The target is the acyl carrier protein of Pseudomonas viridiflava.

Target sequence: MDAEANREELTQEIIELFVSIIGFTPREAVSAQTNFIKDFDIIDDDLTCFMMQVKWRYKLNPDPGWQKIETIDEVVNLVMGKR

Starting nanobody, numbered sequentially along the chain: DVQLVESGGGLVQPGGSLRLSCAYSGSISSNFAIDWYRQAPGKERELVAGILLARIKRADSTNYADSVKGRFTISRDSAKNTVYLQMNSLKPEDTAVYYCNAAFFGYRGSYDYWGQGTQVTVSS

Computed backbone of the complex, before any changes:
């Protein structure tokens, strides 16, 4: 129960961060299943900015699993599975 | 490939200053983030300071850990392909190996690269 509530709250936080940084996506168009490239054609510059802010907001330590992240839900997994 | 070389570490007394350098080379043609981490013996590696090296349309952005805010300053010299960490008012708890990390989150995937680290020791 706490994990599910924590995941939902975290998902909303990460969506809000995404919308703030990307700037052109309406909040209601973004969900956990949003794919940065396929849904919004977000590439290199904006994605790097977003992921840097995720790293800093959640104080993440880097690990090899960062390499293929394309969706909001995958970012949520990264934050929940990492310190 | 990106290559990172840290330098500038050393032994310094409390209250002193050091400037670390992270020289980067290789095929870099887009935005990337340079973050400094540090690791003290027996502790986990932790974020210290970071900079997004932005292209012309986006300004660089910086981040600092609360423990170093106001004392450390991150900057870049694009002509030398180098990011600096100016560390002032050093304390014994700043003692650690300092690493720079370069990260890309790109079209066909994400990459991150690490330097070998440079030792900073703050002691009498």
């Amino acid at each position: 129960m706490d994990a599910e509530a924590n995941r939902e709250e975290l998902t909303q936080e990460i969506i809000e961060l995404f919308v703030s940084i990307i700037g052109f996506t309406p909040r209601e168009a973004v969900s956990a299943q949003t794919n940065f490239i396929k849904d919004f054609d977000i590439i290199d510059d904006d994605l790097t900015c977003f992921m840097m802010q995720v790293k800093w907001r959640y104080k993440l330590n880097p690990d090899p699993g960062w390499q293929k992240i394309e969706t909001i839900d995958e970012v949520v997994n990264l934050v929940m599975g990492k310190r | 490939d990106v290559q990172l070389v840290e330098s500038g570490g050393g032994l310094v007394q409390p209250g002193g200053s050091l400037r670390l350098s992270c020289a980067y080379s290789g095929s870099i043609s887009s935005n990337f983030a340079i973050d400094w981490y540090r690791q003290a013996p027996g502790k986990e590696r932790e974020l210290v300071a970071g900079i997004l090296l932005a292209r012309i349309k986006r300004a660089d952005s910086t981040n600092y850990a609360d423990s170093v805010k106001g004392r450390f300053t991150i900057s870049r010299d694009s002509a030398k392909n180098t990011v600096y960490l100016q560390m002032n008012s050093l304390k014994p708890e700043d003692t650690a190996v300092y690493y720079c990390n370069a990260a890309f989150f790109g079209y066909r995937g994400s990459y991150d690269y690490w330097g070998q680290g440079t030792q900073v020791t703050v002691s009498s």

All structures and binding effects described here come from computation, not measurement.

The first candidate, p.Ile56Arg + p.Phe104Tyr, is predicted to bind more tightly than the starting nanobody and becomes the working design. Position 56 in CDR2 has no steady contact before or after, and position 104 in CDR3 only grazes target Thr48 either way. Any benefit may be indirect: the backbone of binder Asn31 gains a hydrogen bond to target Thr48, and binder Tyr107 settles against target Asp44.

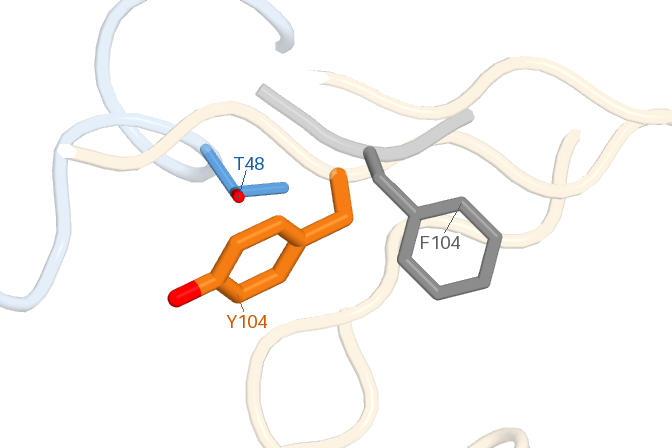
Binder p.Phe104Tyr beside target Thr48, with the old side chain gray, the new one orange and target residues blue. Dashes in these pictures mark polar contacts in a single prediction; the text follows the consensus of the predictions, so the two can differ.

With p.Tyr104Phe + p.Asp112Glu, predicted binding is essentially unchanged, and the working design stays. The restored Phe104 rests on target Asp44, while binder Tyr107 trades its packing there for a backbone hydrogen bond. The longer Glu112 in CDR3 only brushes target Lys55, Asp63, Trp66 and Gln67, where aspartate had no steady contact.

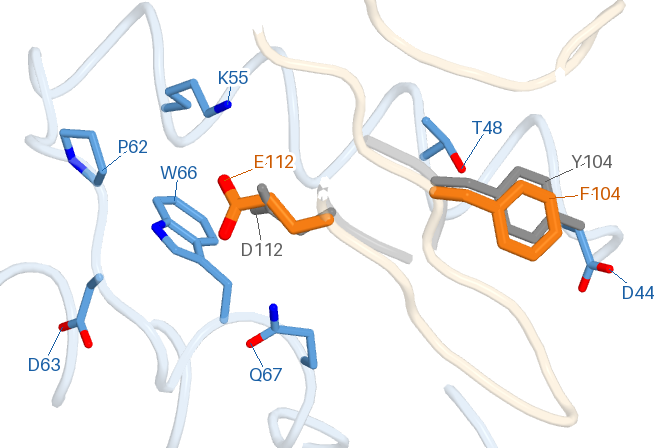
Binder p.Tyr104Phe + p.Asp112Glu with target Asp44, Thr48, Lys55, Asp63, Trp66 and Gln67.

The pair p.Ile51Phe + p.Tyr104Phe is computed to be unfavorable and is dropped. Phe104 again meets target Asp44, but CDR2 position 51 loses its faint touch on target Met52, and the bond from binder Asn31 to target Thr48 disappears. Since the previous candidate tolerates Phe104, suspicion falls on Phe51, though its contacts explain little.

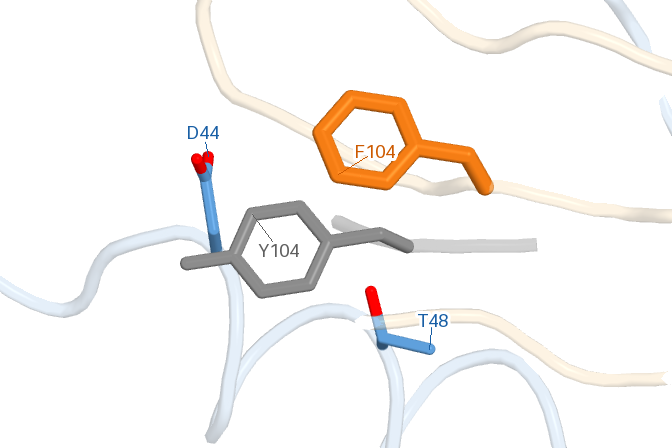
Binder p.Tyr104Phe near target Asp44 and Thr48.

Candidate p.Ala33Gly + p.Gly50Asn + p.Phe105Ile is predicted to bind far more weakly and is discarded. No reliable binding arrangement emerges, so its contacts are unknown. In the working design, Ala33 in CDR1 lies against target Met52, Gly50 in CDR2 sits close to target Met52 and Trp56, and Phe105 in CDR3 covers target Leu47, Met51 and Trp66. Losing that ring or crowding position 50 could each be responsible.

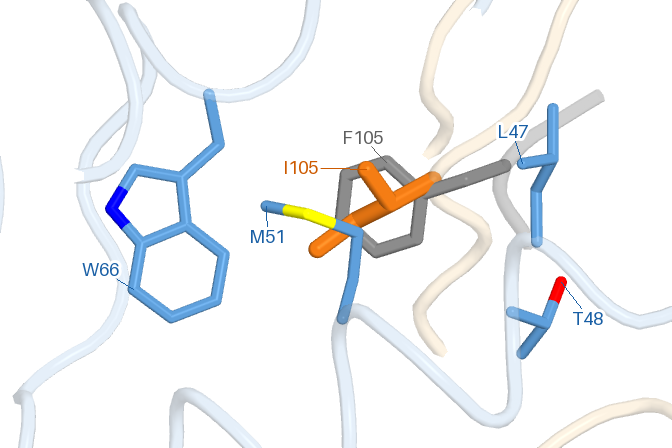
Binder p.Phe105Ile laid onto the working design's pose, with target Leu47, Thr48, Met51 and Trp66.

Next, p.Ala33Leu + p.Ile51Tyr + p.Tyr107Lys is computed to be roughly neutral and is not adopted. Leu33 reaches target Thr48 as well as Met52, while Tyr51 finds no steady partner. In CDR3, Lys107 gives up the tyrosine's packing on target Asp44 and merely skims Ile37 and Ile43, forming no salt bridge despite the acid nearby. Gains and losses may cancel.

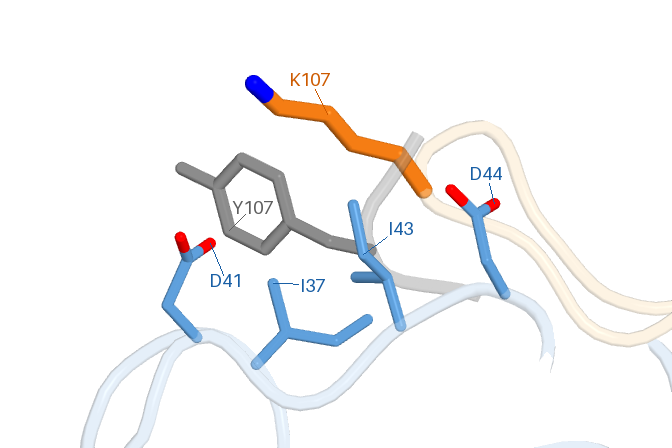
Binder p.Tyr107Lys with target Ile37, Asp41, Ile43 and Asp44.

Combining p.Asn101Tyr + p.Phe105Leu is predicted to diminish binding, so neither is kept. In CDR3, Tyr101 exchanges the asparagine's hydrogen bond to target Lys55 for packing on Pro62. Leu105 preserves the backbone bonds to target Thr48 and the contact with Met51 and Trp66, but no longer reaches target Leu47. Both the lost polar partner and the smaller hydrophobic side chain are plausible costs.

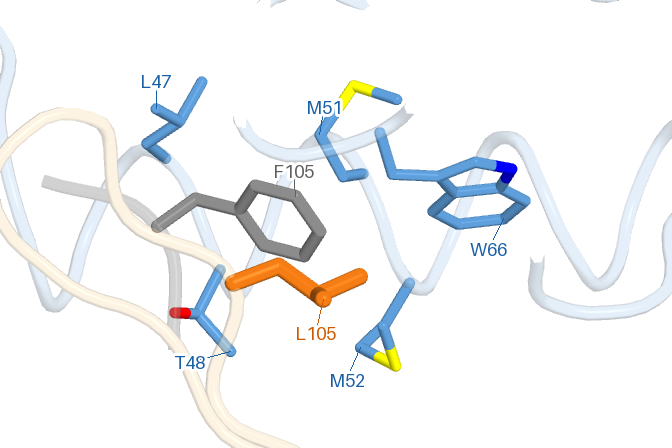
Binder p.Phe105Leu with target Leu47, Thr48, Met51, Met52 and Trp66.

Candidate p.Ala103Phe + p.Ser110Val, both in CDR3, is computed to be favorable and becomes the working design. Where alanine hardly reached target Thr48, Phe103 lies across Thr48, Met51 and Trp66. Val110 packs against target Trp66, whereas serine contacted Gln67. The pair probably helps by burying more of the exposed methionine and tryptophan surface, although their shares cannot be separated.

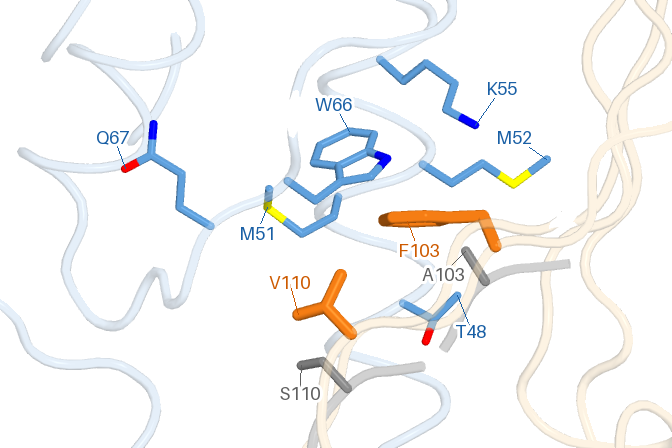
Binder p.Ala103Phe + p.Ser110Val with target Thr48, Met51, Trp66 and Gln67.

Predicted binding barely moves with p.Leu52Val + p.Ala54Asn + p.Tyr107Ser, and the working design stands. In CDR2, Val52 contacts target Cys49 and Met52 instead of Thr48 and Cys49, and Asn54 also reaches Cys49. Ser107 surrenders the ring's packing on target Ile37, Ile42 and Leu47 but adds a side-chain hydrogen bond to Asp44, which may partly compensate.

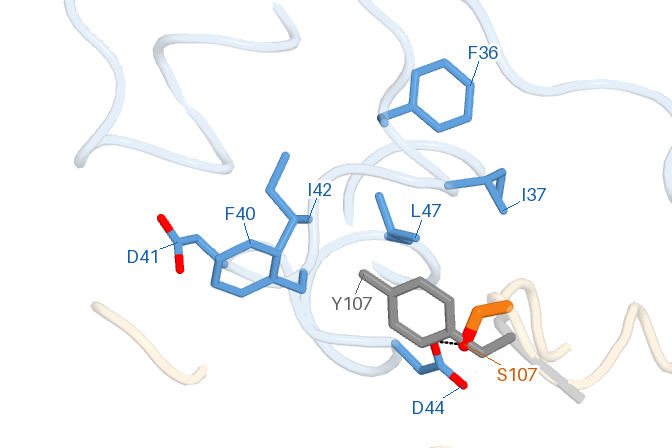
Binder p.Tyr107Ser with target Ile37, Ile42, Asp44 and Leu47.

The CDR3 pair p.Phe105Val + p.Gly106Ser is predicted to bind more weakly and is set aside. Phe105 in the working design reaches target Phe36, Leu47, Met51 and Ile69. Valine retains Leu47 and Met51 but falls short of the other two, suggesting that this hydrophobic pocket suits a larger group. Ser106, like the glycine, makes only glancing contact.

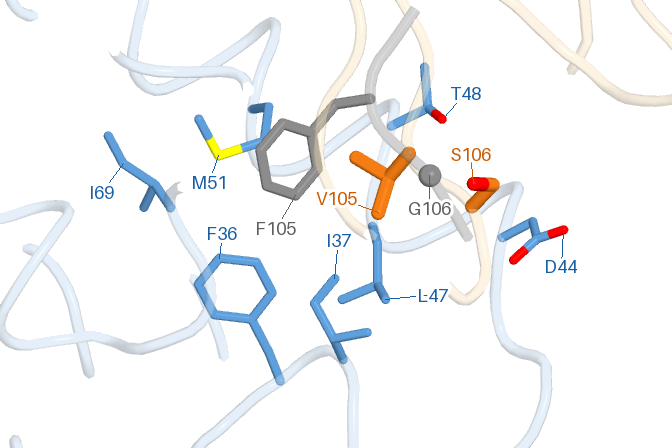
Binder p.Phe105Val + p.Gly106Ser with target Phe36, Asp44, Leu47, Met51 and Ile69.

Introducing p.Asn101Asp + p.Phe103Arg is computed to be unfavorable, and the mutations are not retained. Asp101 turns the hydrogen bond with target Lys55 into a salt bridge, but Arg103 puts a positive charge beside that same lysine. It also loses the ring's packing on target Thr48 and Trp66. Repulsion and poorer burial likely outweigh the salt bridge and the arginine's new bond to the target Asp63 backbone.

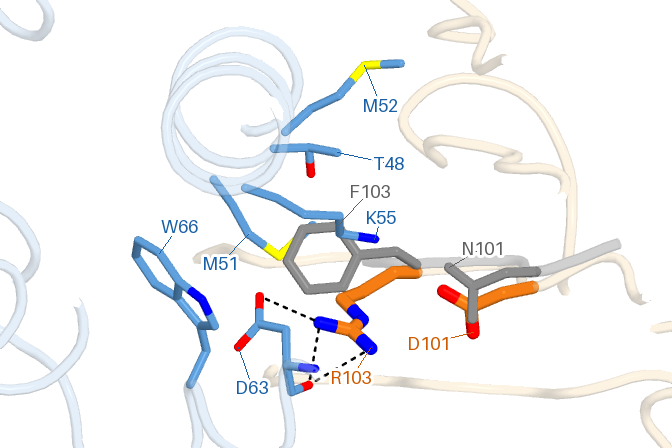
Binder p.Asn101Asp + p.Phe103Arg with target Thr48, Met51, Lys55, Asp63 and Trp66.

Candidate p.Asn31Arg + p.Phe103Trp + p.Arg108Lys is predicted to diminish binding sharply and is dropped. Arg31 in CDR1 lies against target Asp44 and Asp45 without a salt bridge, and its backbone bond to Thr48 is gone. Trp103 contacts target Met51, Met52 and Lys55 but leaves Trp66, while Lys108 loses a marginal touch on Asp44. The added bulk may unseat the loops, since binder Phe105 also loses target Phe36.

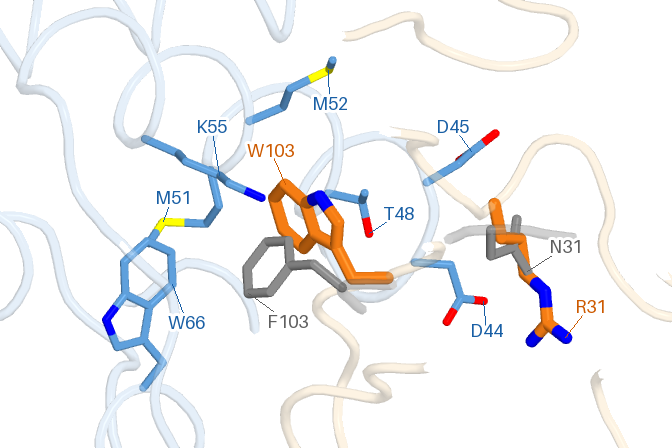
Binder p.Asn31Arg + p.Phe103Trp with target Asp44, Asp45, Met51, Met52, Lys55 and Trp66.

The combination p.Asn31Gly + p.Ala33Gly + p.Leu52Val is predicted to boost binding and becomes the working design. The backbone of Gly31 bonds to target Asp45 as well as Thr48. Gly33 relinquishes most of the alanine's contact with target Met52, which Val52 picks up alongside Cys49. Binder Asp35 gains packing on target Trp56, and framework Tyr37 hydrogen-bonds to target Lys55. Smaller side chains may let this face seat more snugly, though no single mutation can be credited.

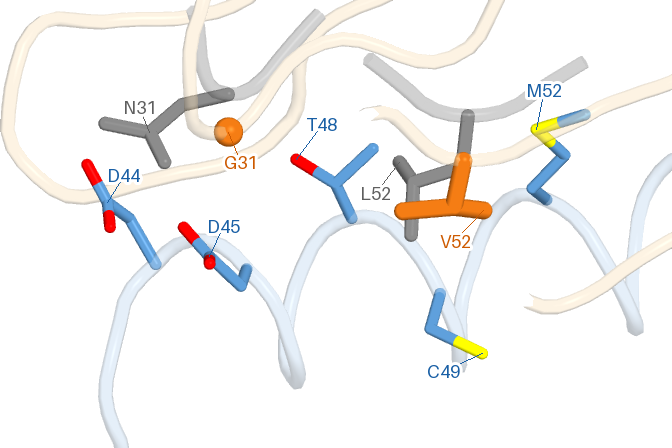
Binder p.Asn31Gly + p.Leu52Val with target Asp44, Asp45, Thr48, Cys49 and Met52.

With p.Asn101Lys + p.Tyr104Leu, the nanobody is predicted to bind much more weakly, so the working design is kept. Lys101 loses the hydrogen bond to target Lys55 and brings a like charge into its vicinity; binder Tyr37 lets go of that lysine too. Tyr104 now both packs against and hydrogen-bonds to target Asp44, and leucine does neither. Losing polar contacts at both sites probably explains the drop.

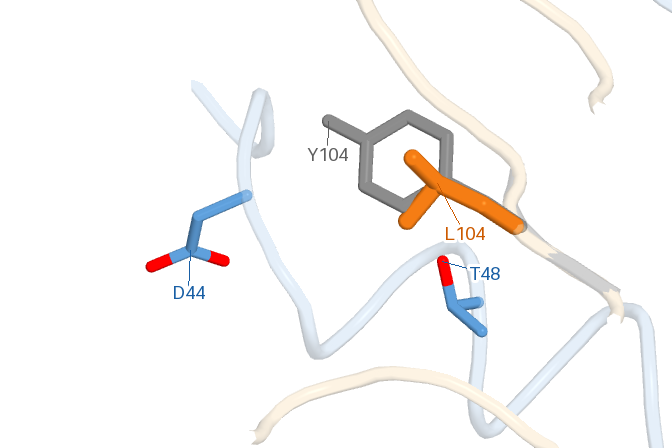
Binder p.Tyr104Leu near target Asp44 and Thr48.

Candidate p.Val52Tyr + p.Val110Tyr is computed to be unfavorable and is not carried forward. Both rings add contacts: Tyr52 bonds to the target Asp45 backbone, though it leaves Cys49, and Tyr110 extends beyond target Trp66 and Gln67 to Pro62, Asp63 and Pro64. However, binder Arg55 loses its salt bridge with target Asp44, and binder Gly31 its bond to target Thr48. The larger residues seem to displace existing interactions.

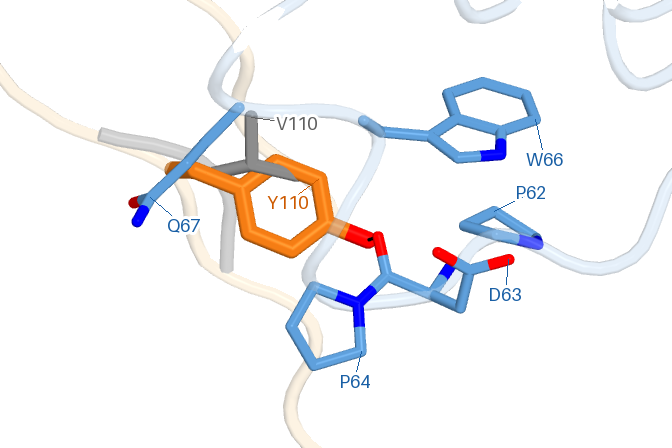
Binder p.Val110Tyr with target Pro62, Asp63, Pro64, Trp66 and Gln67.

The set p.Phe32Ser + p.Phe105Val + p.Arg108Ser is predicted to diminish binding greatly and is discarded. Val105 keeps only target Leu47 and Met51, losing Phe36, Trp66, Ile69 and the backbone bonds to Thr48. Positions 32 and 108 scarcely meet the target before or after. The underfilled pocket is the most visible explanation, although Phe32 might also support the shape of CDR1.

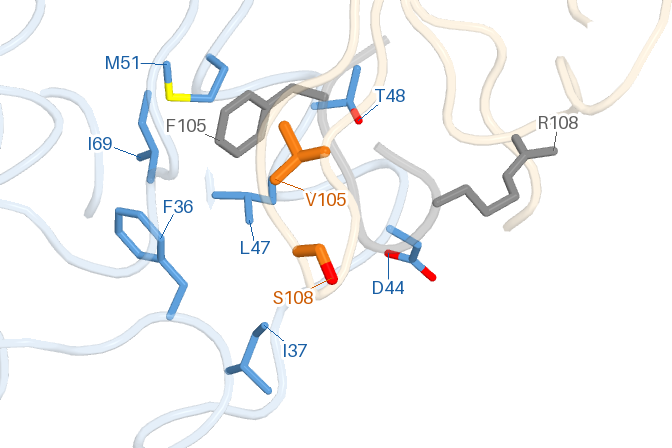
Binder p.Phe105Val + p.Arg108Ser with target Phe36, Asp44, Leu47, Thr48, Met51 and Ile69.

Candidate p.Ser30Gly + p.Arg56Asn + p.Phe103Tyr is computed to be strongly unfavorable, leaving the working design in place. Phe103 spans target Met51, Met52, Pro62 and Trp66, but Tyr103 holds only Met52, perhaps because its hydroxyl is awkward to bury. Asn56 gains a backbone bond to target Asp45, while neighboring binder Arg55 loses its salt bridge there. Position 30 remains peripheral.

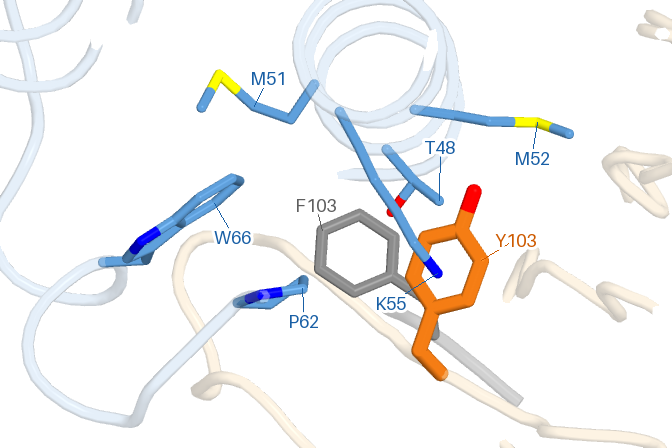
Binder p.Phe103Tyr with target Met51, Met52, Pro62 and Trp66.

Much weaker binding is predicted for p.Gly33His + p.Tyr104Ile, which is not adopted. His33 presses on target Met52, which glycine only approached, and Ile104 has none of the tyrosine's contact with target Asp44. The effect appears to spread through CDR3: binder Phe103 loses target Met51, and binder Phe105 loses target Phe36 and its main-chain pairing with Thr48.

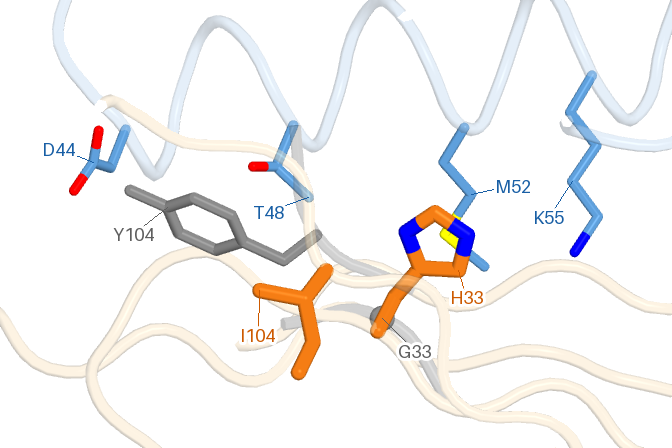
Binder p.Gly33His + p.Tyr104Ile with target Asp44, Thr48, Met52 and Lys55.

Candidate p.Phe103Ala + p.Tyr107Arg is predicted to bind far more weakly and is dropped. Ala103 vacates the surface formed by target Met51, Met52, Pro62 and Trp66. Arg107 keeps target Ile37 but loses Leu47 and both the packing and the hydrogen bond at Ile42. Binder Phe105 also slips off target Phe36 and Leu47, suggesting that the neighboring rings help hold it in place.

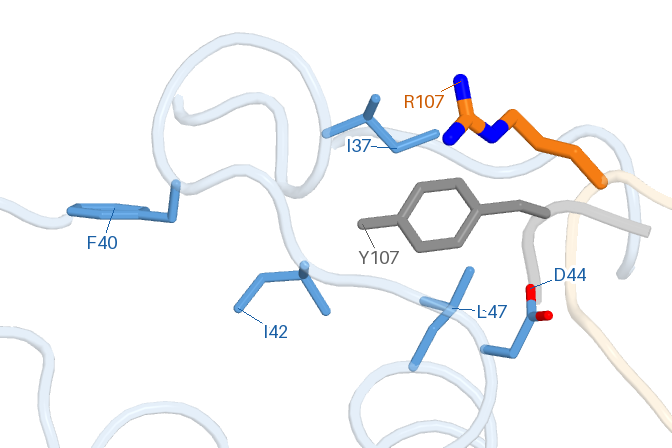
Binder p.Tyr107Arg with target Ile37, Ile42, Asp44 and Leu47.

The best design overall carries p.Asn31Gly + p.Ala33Gly + p.Leu52Val + p.Ile56Arg + p.Ala103Phe + p.Phe104Tyr + p.Ser110Val. It has a confidently modelled interface and is predicted to bind much more tightly than the starting nanobody.

Final sequence: DVQLVESGGGLVQPGGSLRLSCAYSGSISSGFGIDWYRQAPGKERELVAGIVLARRKRADSTNYADSVKGRFTISRDSAKNTVYLQMNSLKPEDTAVYYCNAFYFGYRGVYDYWGQGTQVTVSS

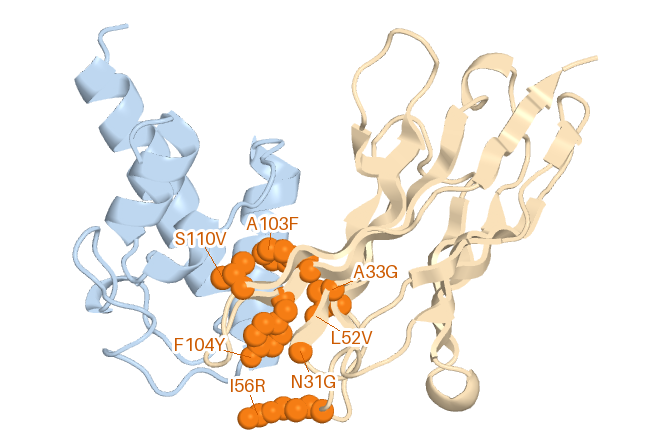
The final complex, with the target pale blue, the binder pale orange and side chains that differ from the start as orange spheres.

Against this target, the predictions favor an aromatic CDR3 covering the hydrophobic surface around target Met51 and Trp66. Binder Phe105 reaches target Phe36, Leu47 and Ile69 while its backbone bonds to Thr48, and binder Phe103 covers target Met51, Met52, Pro62 and Trp66. Every candidate that replaces either phenylalanine fares worse, though always with other mutations present. Binder Val110 adds compact packing on target Trp66. Binder Tyr107 contributes too, but some candidates tolerate its loss.

Around this core, the models favor complementary polar groups: binder Arg55, Arg58 and Tyr104 facing the acidic target Asp44, Asp45 and Asp46, and binder Asp35, Tyr37 and Asn101 facing target Lys55. They also favor the small combination of binder Gly31, Gly33 and Val52 against the target helix running from Asp45 to Met52. They disfavor positive charge near target Lys55, aliphatic replacements at binder positions 104 and 105, and extra bulk that gains contacts at the expense of established hydrogen bonds and salt bridges.